The target, an Fe-S oxidoreductase from Leucobacter or possibly one domain of it: MQLGTRWRVGQPPHASVPGALLPLIAAAERQHPEASAWTLTWLEGRPRCALDDLLLVTLDGTESLRASADAPDEDDDDWLS

The starting antibody Fv: VH: QVQLVQSGAEVKKPGSSVKVSCKASGGSIRKEIISWVRQAPGQGLEWMGWILQIAGFTNYAQKFQGRVIITADESSNTAYMELNSLKSEDTAVYYCAKESPVELSVPGPGWAWYIDIWGQGTMVTVSS VL: DIVLTQTPLSLPVSLGDQASISCRSSQSLVYNGSNNYLHWYLQKPGQSPKLLIYKVSNLASGVPDRFSGSGSGTDFTLKISRVEAEDLGVYFCSQSQRNPEFTFGAGTKLELK

Backbone model:
Amino acid sequence: MQLGTRWRVGQPPHASVPGALLPLIAAAERQHPEASAWTLTWLEGRPRCALDDLLLVTLDGTESLRASADAPDEDDDDWLS
Amino acid sequence: QVQLVQSGAEVKKPGSSVKVSCKASGGSIRKEIISWVRQAPGQGLEWMGWILQIAGFTNYAQKFQGRVIITADESSNTAYMELNSLKSEDTAVYYCAKESPVELSVPGPGWAWYIDIWGQGTMVTVSS
Amino acid sequence: DIVLTQTPLSLPVSLGDQASISCRSSQSLVYNGSNNYLHWYLQKPGQSPKLLIYKVSNLASGVPDRFSGSGSGTDFTLKISRVEAEDLGVYFCSQSQRNPEFTFGAGTKLELK
């Protein structure tokens, strides 16, 4: 497991973050205004930006990191589940 | 440049629902933030909610929570806003709009969003 | 919610006049010490609104340089150095800072005397 590169919400993403992720990172900060920090990791050459323990941003979109295990069944589309 | 074309005017009875469409051309709606804003006659603008389909994000203004449903269909490149349980005070022009973040190529603290491109508007009249 | 208060609500002018429109926010719009997410829109008669100025002072594409924006914190101003006929309509300020919600001012109608 590689150590991740981190930066705070509201600050410029680390220079190694691919530009293609920037629109999703901006939208994720809007979706989660109380989130605090990002962590960039790489899996098989693919970038993965985690927002706290809430959300993972990749080139394919976003993925929830926690809510489905604890969430009731609901049709609210605020989360990927 | 993206263009947004909305469905035509509608006249509705109180208690019914309306579903307004917003078709994009010149770009894909899937990767765009689409917001809905309404303007009652002689009044200001009121933001209703937004969708970003690729991310699975949808948010509604508190005033409309529970009555509004915003969706998008990437195969037809069209966004939709459905407003349920209509009242006479829901009479307004309804706009779909594309938002843009402030310059993503220049790193900066706290990116902002603004409404970049507006549809032509859809008049919805609710009368008994 | 953040309330934006515009003054005046109606601004009669002659072509060639300078015009000034004020927008006051109920809460500071400063983010990270310097950025203000206050925007200006123009709605011409019979048209949808269009972006004029974003982040206080940045002109949207195609907007002539006779338009300028200024301000910080709670007090913001849009100025037109020399009003032309195409500038007539309703001007709205808008904020996008404190939550996912946008709020708008009530509008200022720029109209001929």

The site centres on a target helix running from Leu22 to Gln31, flanked by the Gly10 to Pro13 loop and by Leu55, Asp60 and Thr62. The helix offers small hydrophobic side chains at Ala26 and Ala27, and a positive charge at Arg30. Antibody residues are marked HC (heavy chain) or LC (light chain) and numbered sequentially along each chain; unmarked residues belong to the target. All structures and effects on binding are computed estimates, untested by experiment.

Changing HC glutamate 103 to phenylalanine, in CDR-H3, increases predicted affinity. The glutamate has no lasting contact, whereas the ring lies against Gly10, Gln11 and Pro12, a surface that probably suits an aromatic face better than a carboxylate. HC Ile54 also gains Asp60 and HC Pro101 gains Ala26, while HC Leu104 leaves Pro23. This mutant becomes the incumbent, the best design so far and the basis for further changes.

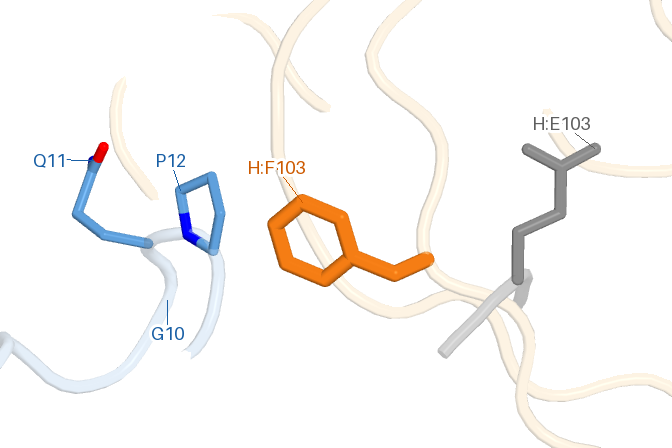
HC glutamate 103 (old side chain, gray) to phenylalanine (new, orange), overlaid in the new pose beside target Gly10, Gln11 and Pro12 (blue). Only one of the repeated predictions is pictured each time, with dashes for its possible hydrogen bonds; the discussion ignores those that don't recur across predictions.

With HC tryptophan 50 to leucine, in CDR-H2, the modelled interaction gets much weaker. The indole rests against Arg30, which leucine only grazes. The backbone hydrogen bond from HC Ala55 to Thr62 and the contact of HC Phe57 with Ala28 also disappear, suggesting that the large ring helps seat the whole loop.

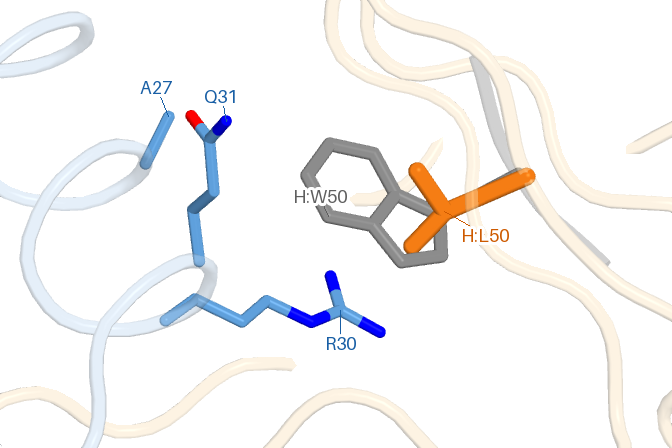
HC tryptophan 50 to leucine, with target Ala27, Arg30 and Gln31.

LC asparagine 32 to serine, in CDR-L1, leaves predicted affinity about the same. The shorter side chain loses a hydrogen bond to the Gly10 backbone, which apparently contributes little. The incumbent keeps its asparagine.

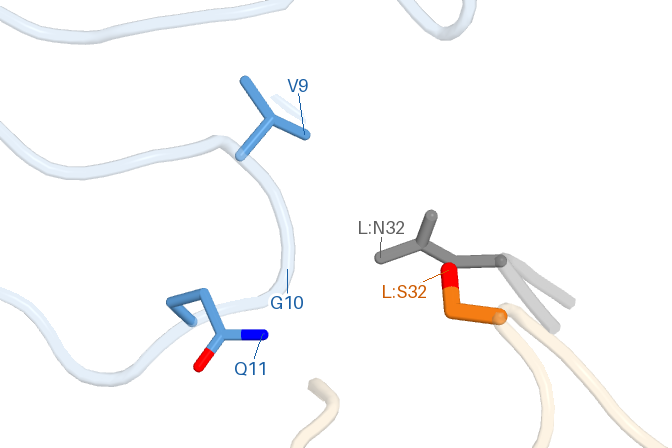
LC asparagine 32 to serine, near target Val9, Gly10 and Gln11.

A mutant combining HC arginine 30 to glutamine and HC isoleucine 33 to leucine in CDR-H1 with HC leucine 52 to alanine in CDR-H2 has little effect on the modelled interaction and is set aside. All three original residues make only glancing contacts. Those with Asp60, Leu24 and Ala27 vanish, while HC Leu33 still brushes target Arg30.

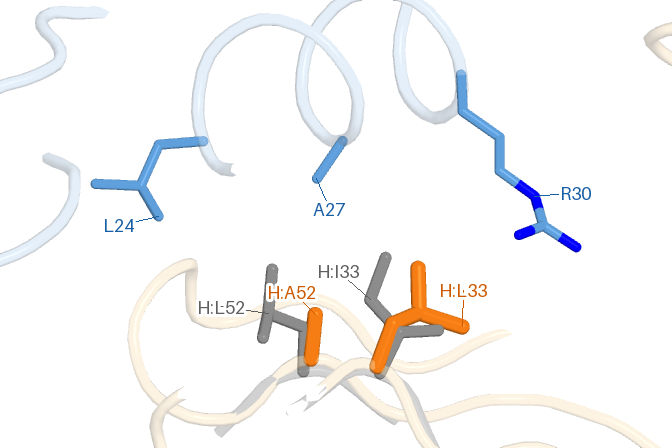
HC isoleucine 33 to leucine and HC leucine 52 to alanine, with target Leu24, Ala27 and Arg30.

On changing HC alanine 55 to tryptophan, in CDR-H2, the modelled interface deteriorates. Instead of bonding to Thr62, the residue meets Pro12, Pro13, Leu22, Ile25 and Ala26 in a different binding pose. The new contacts may simply mean that the original arrangement cannot accommodate an indole.

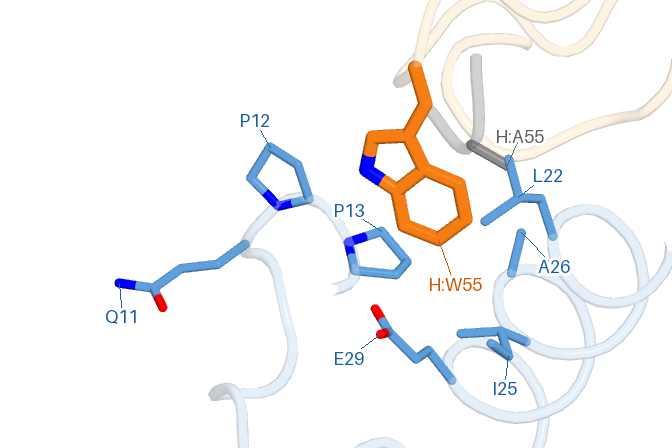
HC alanine 55 to tryptophan, overlaid in the new pose with target Pro12, Pro13, Leu22, Ile25 and Ala26.

HC phenylalanine 57 to threonine, also in CDR-H2, decreases predicted affinity sharply. The ring covers Ala27, Ala28 and Gln31, a stretch that a small polar side chain is unlikely to span. The mutant cannot be placed reliably on the target.

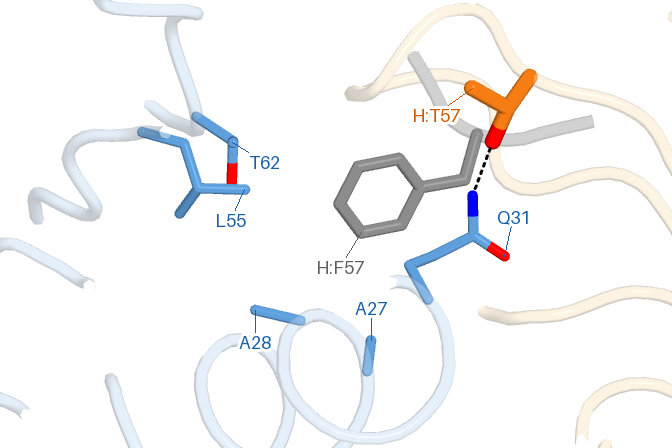
HC phenylalanine 57 to threonine, with target Ala27, Ala28, Gln31 and Leu55.

HC leucine 52 to glycine makes the modelled interaction far weaker. Light contact with Leu24 and Ala27 gives way to a slight touch on Gln31 as the pose shifts. HC Ile54 loses Asp60, HC Ala55 loses Thr62, and HC Phe57 loses Ala27. Since alanine is tolerated here, albeit alongside other changes, glycine's flexibility may be what unsettles CDR-H2.

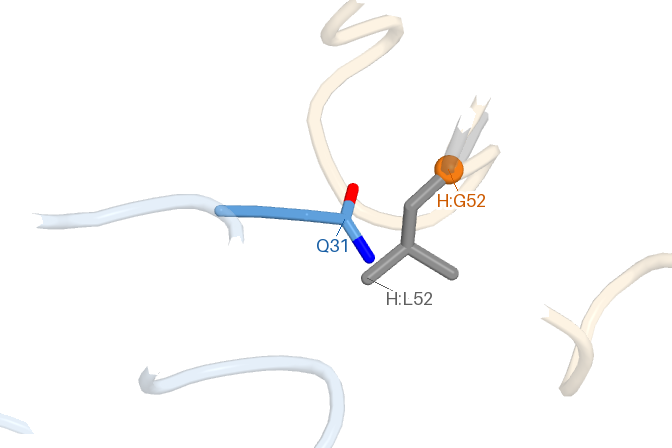
HC leucine 52 to glycine, overlaid in the new pose beside target Gln31.

When HC tryptophan 111 to phenylalanine and HC tyrosine 114 to phenylalanine, both in CDR-H3, accompany LC asparagine 32 to serine, predicted affinity decreases. The HC 111 ring keeps Ala26 but trades Pro13 and Leu22 for Ile25 and Glu29, while HC Phe103 moves from Gln11 and Pro12 to Leu22 and Pro23. HC 114 has no lasting contact in either form. The LC change again removes the Gly10 bond but is neutral alone, so suspicion falls on the HC pair.

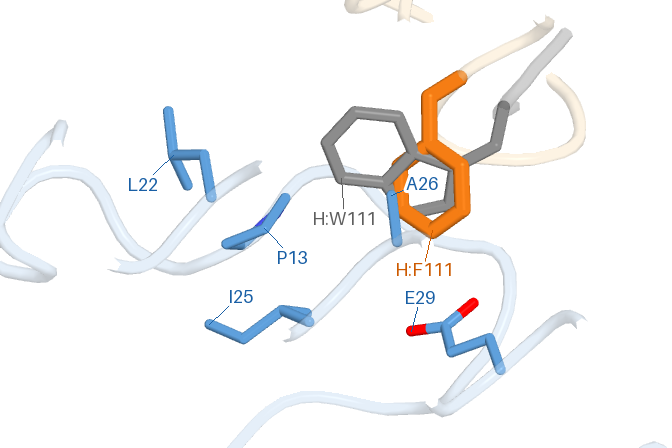
HC tryptophan 111 to phenylalanine, with target Pro13, Leu22, Ile25, Ala26 and Glu29.

With HC alanine 55 to tyrosine, HC tryptophan 113 to glutamate and LC asparagine 99 to tryptophan, the modelled interface deteriorates severely, and no dependable pose emerges. In the incumbent, HC Ala55 bonds to Thr62, HC Trp113 of CDR-H3 covers Ala26 and Arg30, and LC Asn99 of CDR-L3 grazes Arg30. Lost aromatic packing and added bulk are both plausible causes.

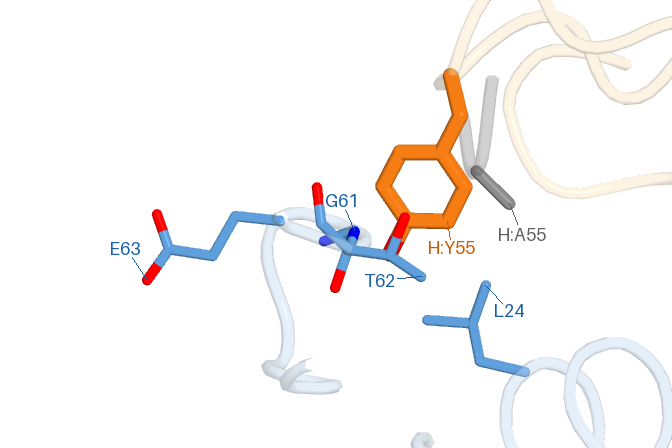
HC alanine 55 to tyrosine, laid onto the incumbent's pose near target Leu24, Gly61, Thr62 and Glu63.

Together, HC tryptophan 50 to serine, HC glutamate 99 to aspartate and LC phenylalanine 102 to tyrosine greatly decrease predicted affinity. Arg30 loses three partners: the CDR-H2 indole, a salt bridge from CDR-H3 and a faint contact from CDR-L3. Aspartate keeps the charge but may be too short to reach. The Thr62 bond also goes, although HC Phe103 gains Pro13. The share due to each change is unresolved.

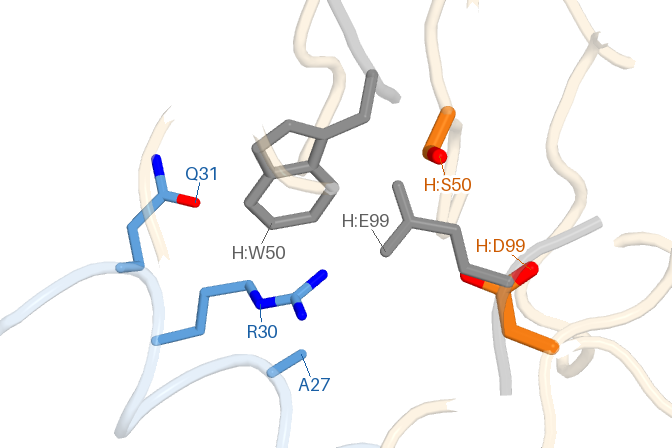
HC tryptophan 50 to serine and HC glutamate 99 to aspartate, with target Ala27, Arg30 and Gln31.

After LC asparagine 99 to glutamine, the modelled interaction is essentially unchanged. Either amide only skims Arg30, and the incumbent stays.

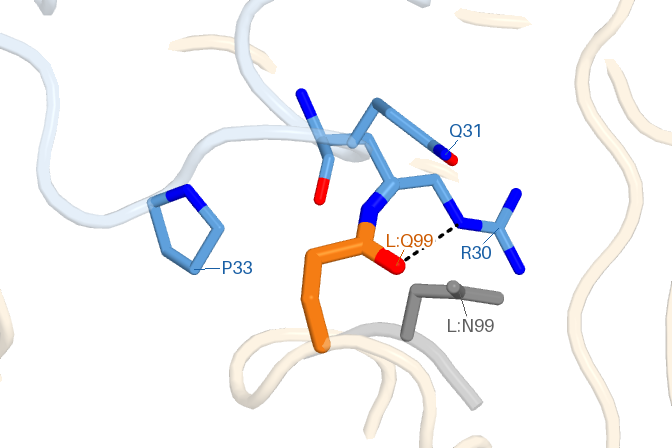
LC asparagine 99 to glutamine, beside target Arg30, Gln31 and Pro33.

LC tyrosine 31 to glycine, in CDR-L1, holds predicted affinity roughly level and is not retained. Neither residue consistently touches the target, which may explain why this ring is dispensable.

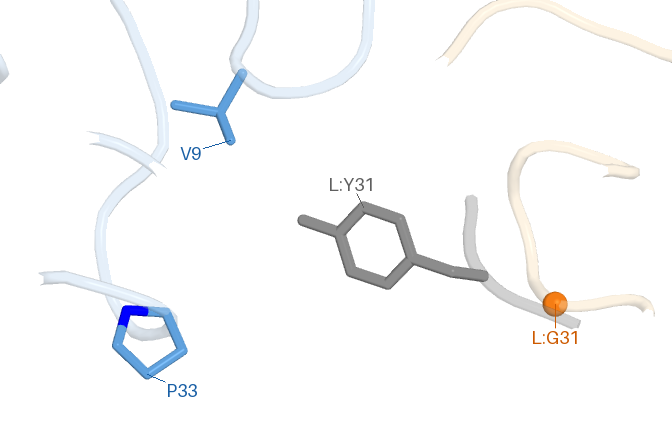
LC tyrosine 31 to glycine, with target Val9 and Pro33.

Changing HC proline 109 to valine, in CDR-H3, leaves the modelled interface about as good as before. Proline brushes Gly10, Gln11 and Pro12, and valine only Gly10, so these marginal contacts seem to matter little. Proline remains.

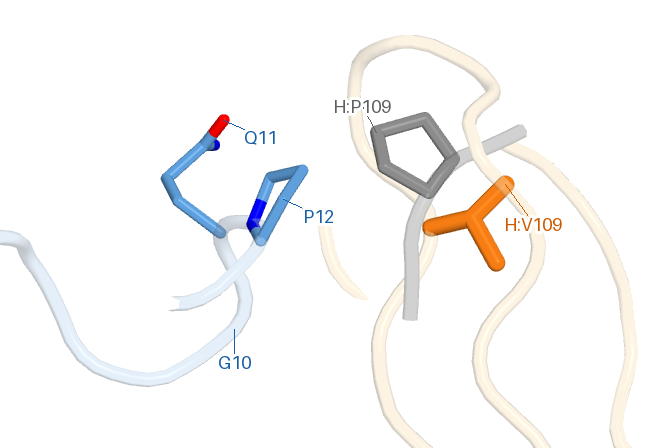
HC proline 109 to valine, near target Gly10, Gln11 and Pro12.

Combining HC alanine 112 to isoleucine in CDR-H3, LC tyrosine 31 to lysine in CDR-L1 and LC serine 96 to aspartate in CDR-L3 makes the modelled interaction much stronger. None of these positions holds a contact with the target before or after, but HC Phe103 gains Pro13 and LC Pro100 settles against Arg30. An indirect effect on loop shape is possible, though the contacts neither explain so large a gain nor single out one change. All three enter the incumbent.

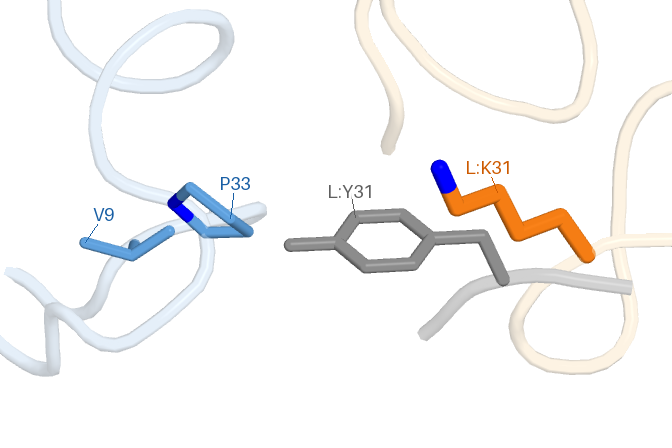
LC tyrosine 31 to lysine, with target Val9 and Pro33.

Made alone in this incumbent, HC tryptophan 111 to phenylalanine decreases predicted affinity steeply. Tryptophan lies against Pro13, Leu22 and Ala26 and hydrogen-bonds to Glu29. Phenylalanine, lacking the indole NH, merely rests on Ala26 and Glu29. HC Phe103 also loses Gly10, Gln11 and Pro12, suggesting that the tryptophan helps position it.

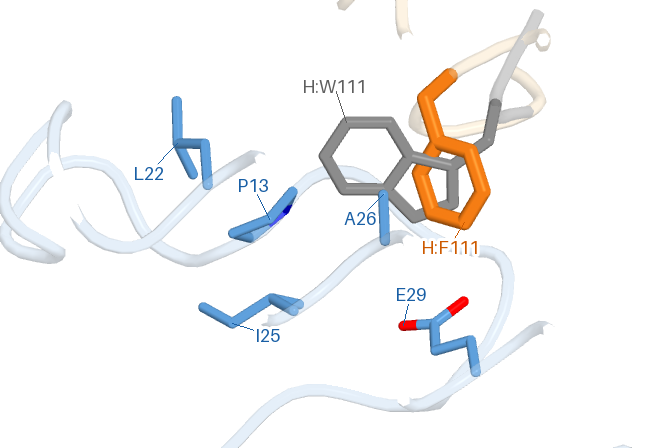
HC tryptophan 111 to phenylalanine, among target Pro13, Leu22, Ile25, Ala26 and Glu29.

With HC leucine 52 to phenylalanine, the modelled interface improves. Where leucine just reaches Leu24 and Ala27, the ring fits against both and adds Pro23, probably filling spare room along the hydrophobic helix surface. HC Ile54 loses contact with Gly61 and LC Pro100 its packing against Arg30, yet the mutant becomes the incumbent.

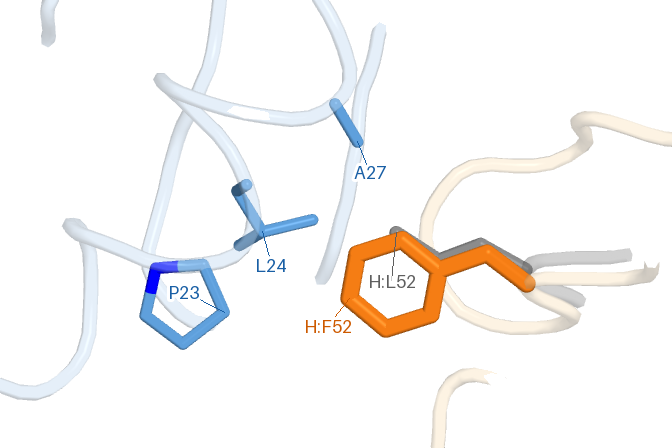
HC leucine 52 to phenylalanine, with target Pro23, Leu24 and Ala27.

HC isoleucine 54 to leucine, in CDR-H2, makes no appreciable difference to predicted affinity. Leucine keeps Asp60 and adds Leu24 and Gly61, while LC Asn99 loses Pro33. These effects may cancel, and isoleucine stays.

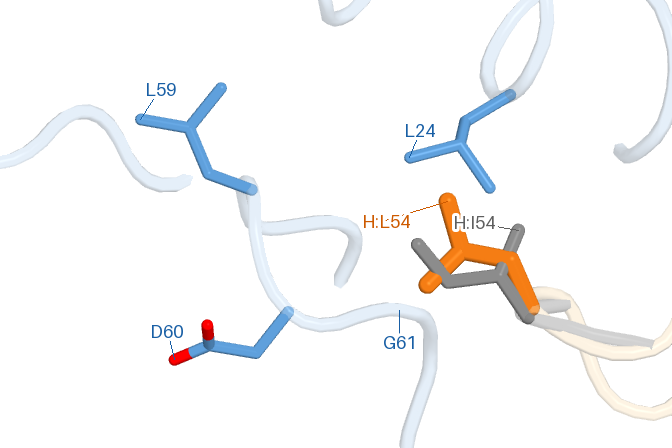
HC isoleucine 54 to leucine, with target Leu24, Leu59, Asp60 and Gly61.

The best design carries HC Phe52, HC Phe103, HC Ile112, LC Lys31 and LC Asp96. Its interface is modelled with confidence, and its predicted affinity is far above that of the start.

Its sequence: VH: QVQLVQSGAEVKKPGSSVKVSCKASGGSIRKEIISWVRQAPGQGLEWMGWIFQIAGFTNYAQKFQGRVIITADESSNTAYMELNSLKSEDTAVYYCAKESPVFLSVPGPGWIWYIDIWGQGTMVTVSS VL: DIVLTQTPLSLPVSLGDQASISCRSSQSLVKNGSNNYLHWYLQKPGQSPKLLIYKVSNLASGVPDRFSGSGSGTDFTLKISRVEAEDLGVYFCSQDQRNPEFTFGAGTKLELK

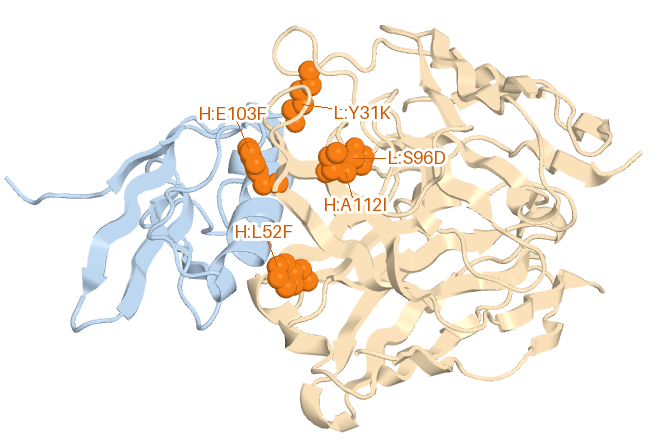
The final complex, with the target pale blue, the antibody pale orange and the changed side chains as orange spheres.

The predictions favor a binder that covers this target's helix and adjoining loop with aromatic side chains. Target Arg30 is best enclosed by HC Trp50 and HC Trp113, with HC Glu99 supplying a salt bridge. Phenylalanines at HC 52 and HC 57 suit the helix from Pro23 to Gln31, another at HC 103 suits Gly10 to Pro13, and tryptophan at HC 111 spans loop and helix while bonding to Glu29. A small residue at HC 55 appears to preserve the backbone bond to Thr62. HC Ile112, LC Lys31 and LC Asp96 are favored as a set, whereas the changes tried at LC 32, HC 54 and HC 109 matter little alone. The changes to avoid, by these predictions, are smaller side chains at HC 50, HC 57 or HC 111, glycine at HC 52, and bulk at HC 55.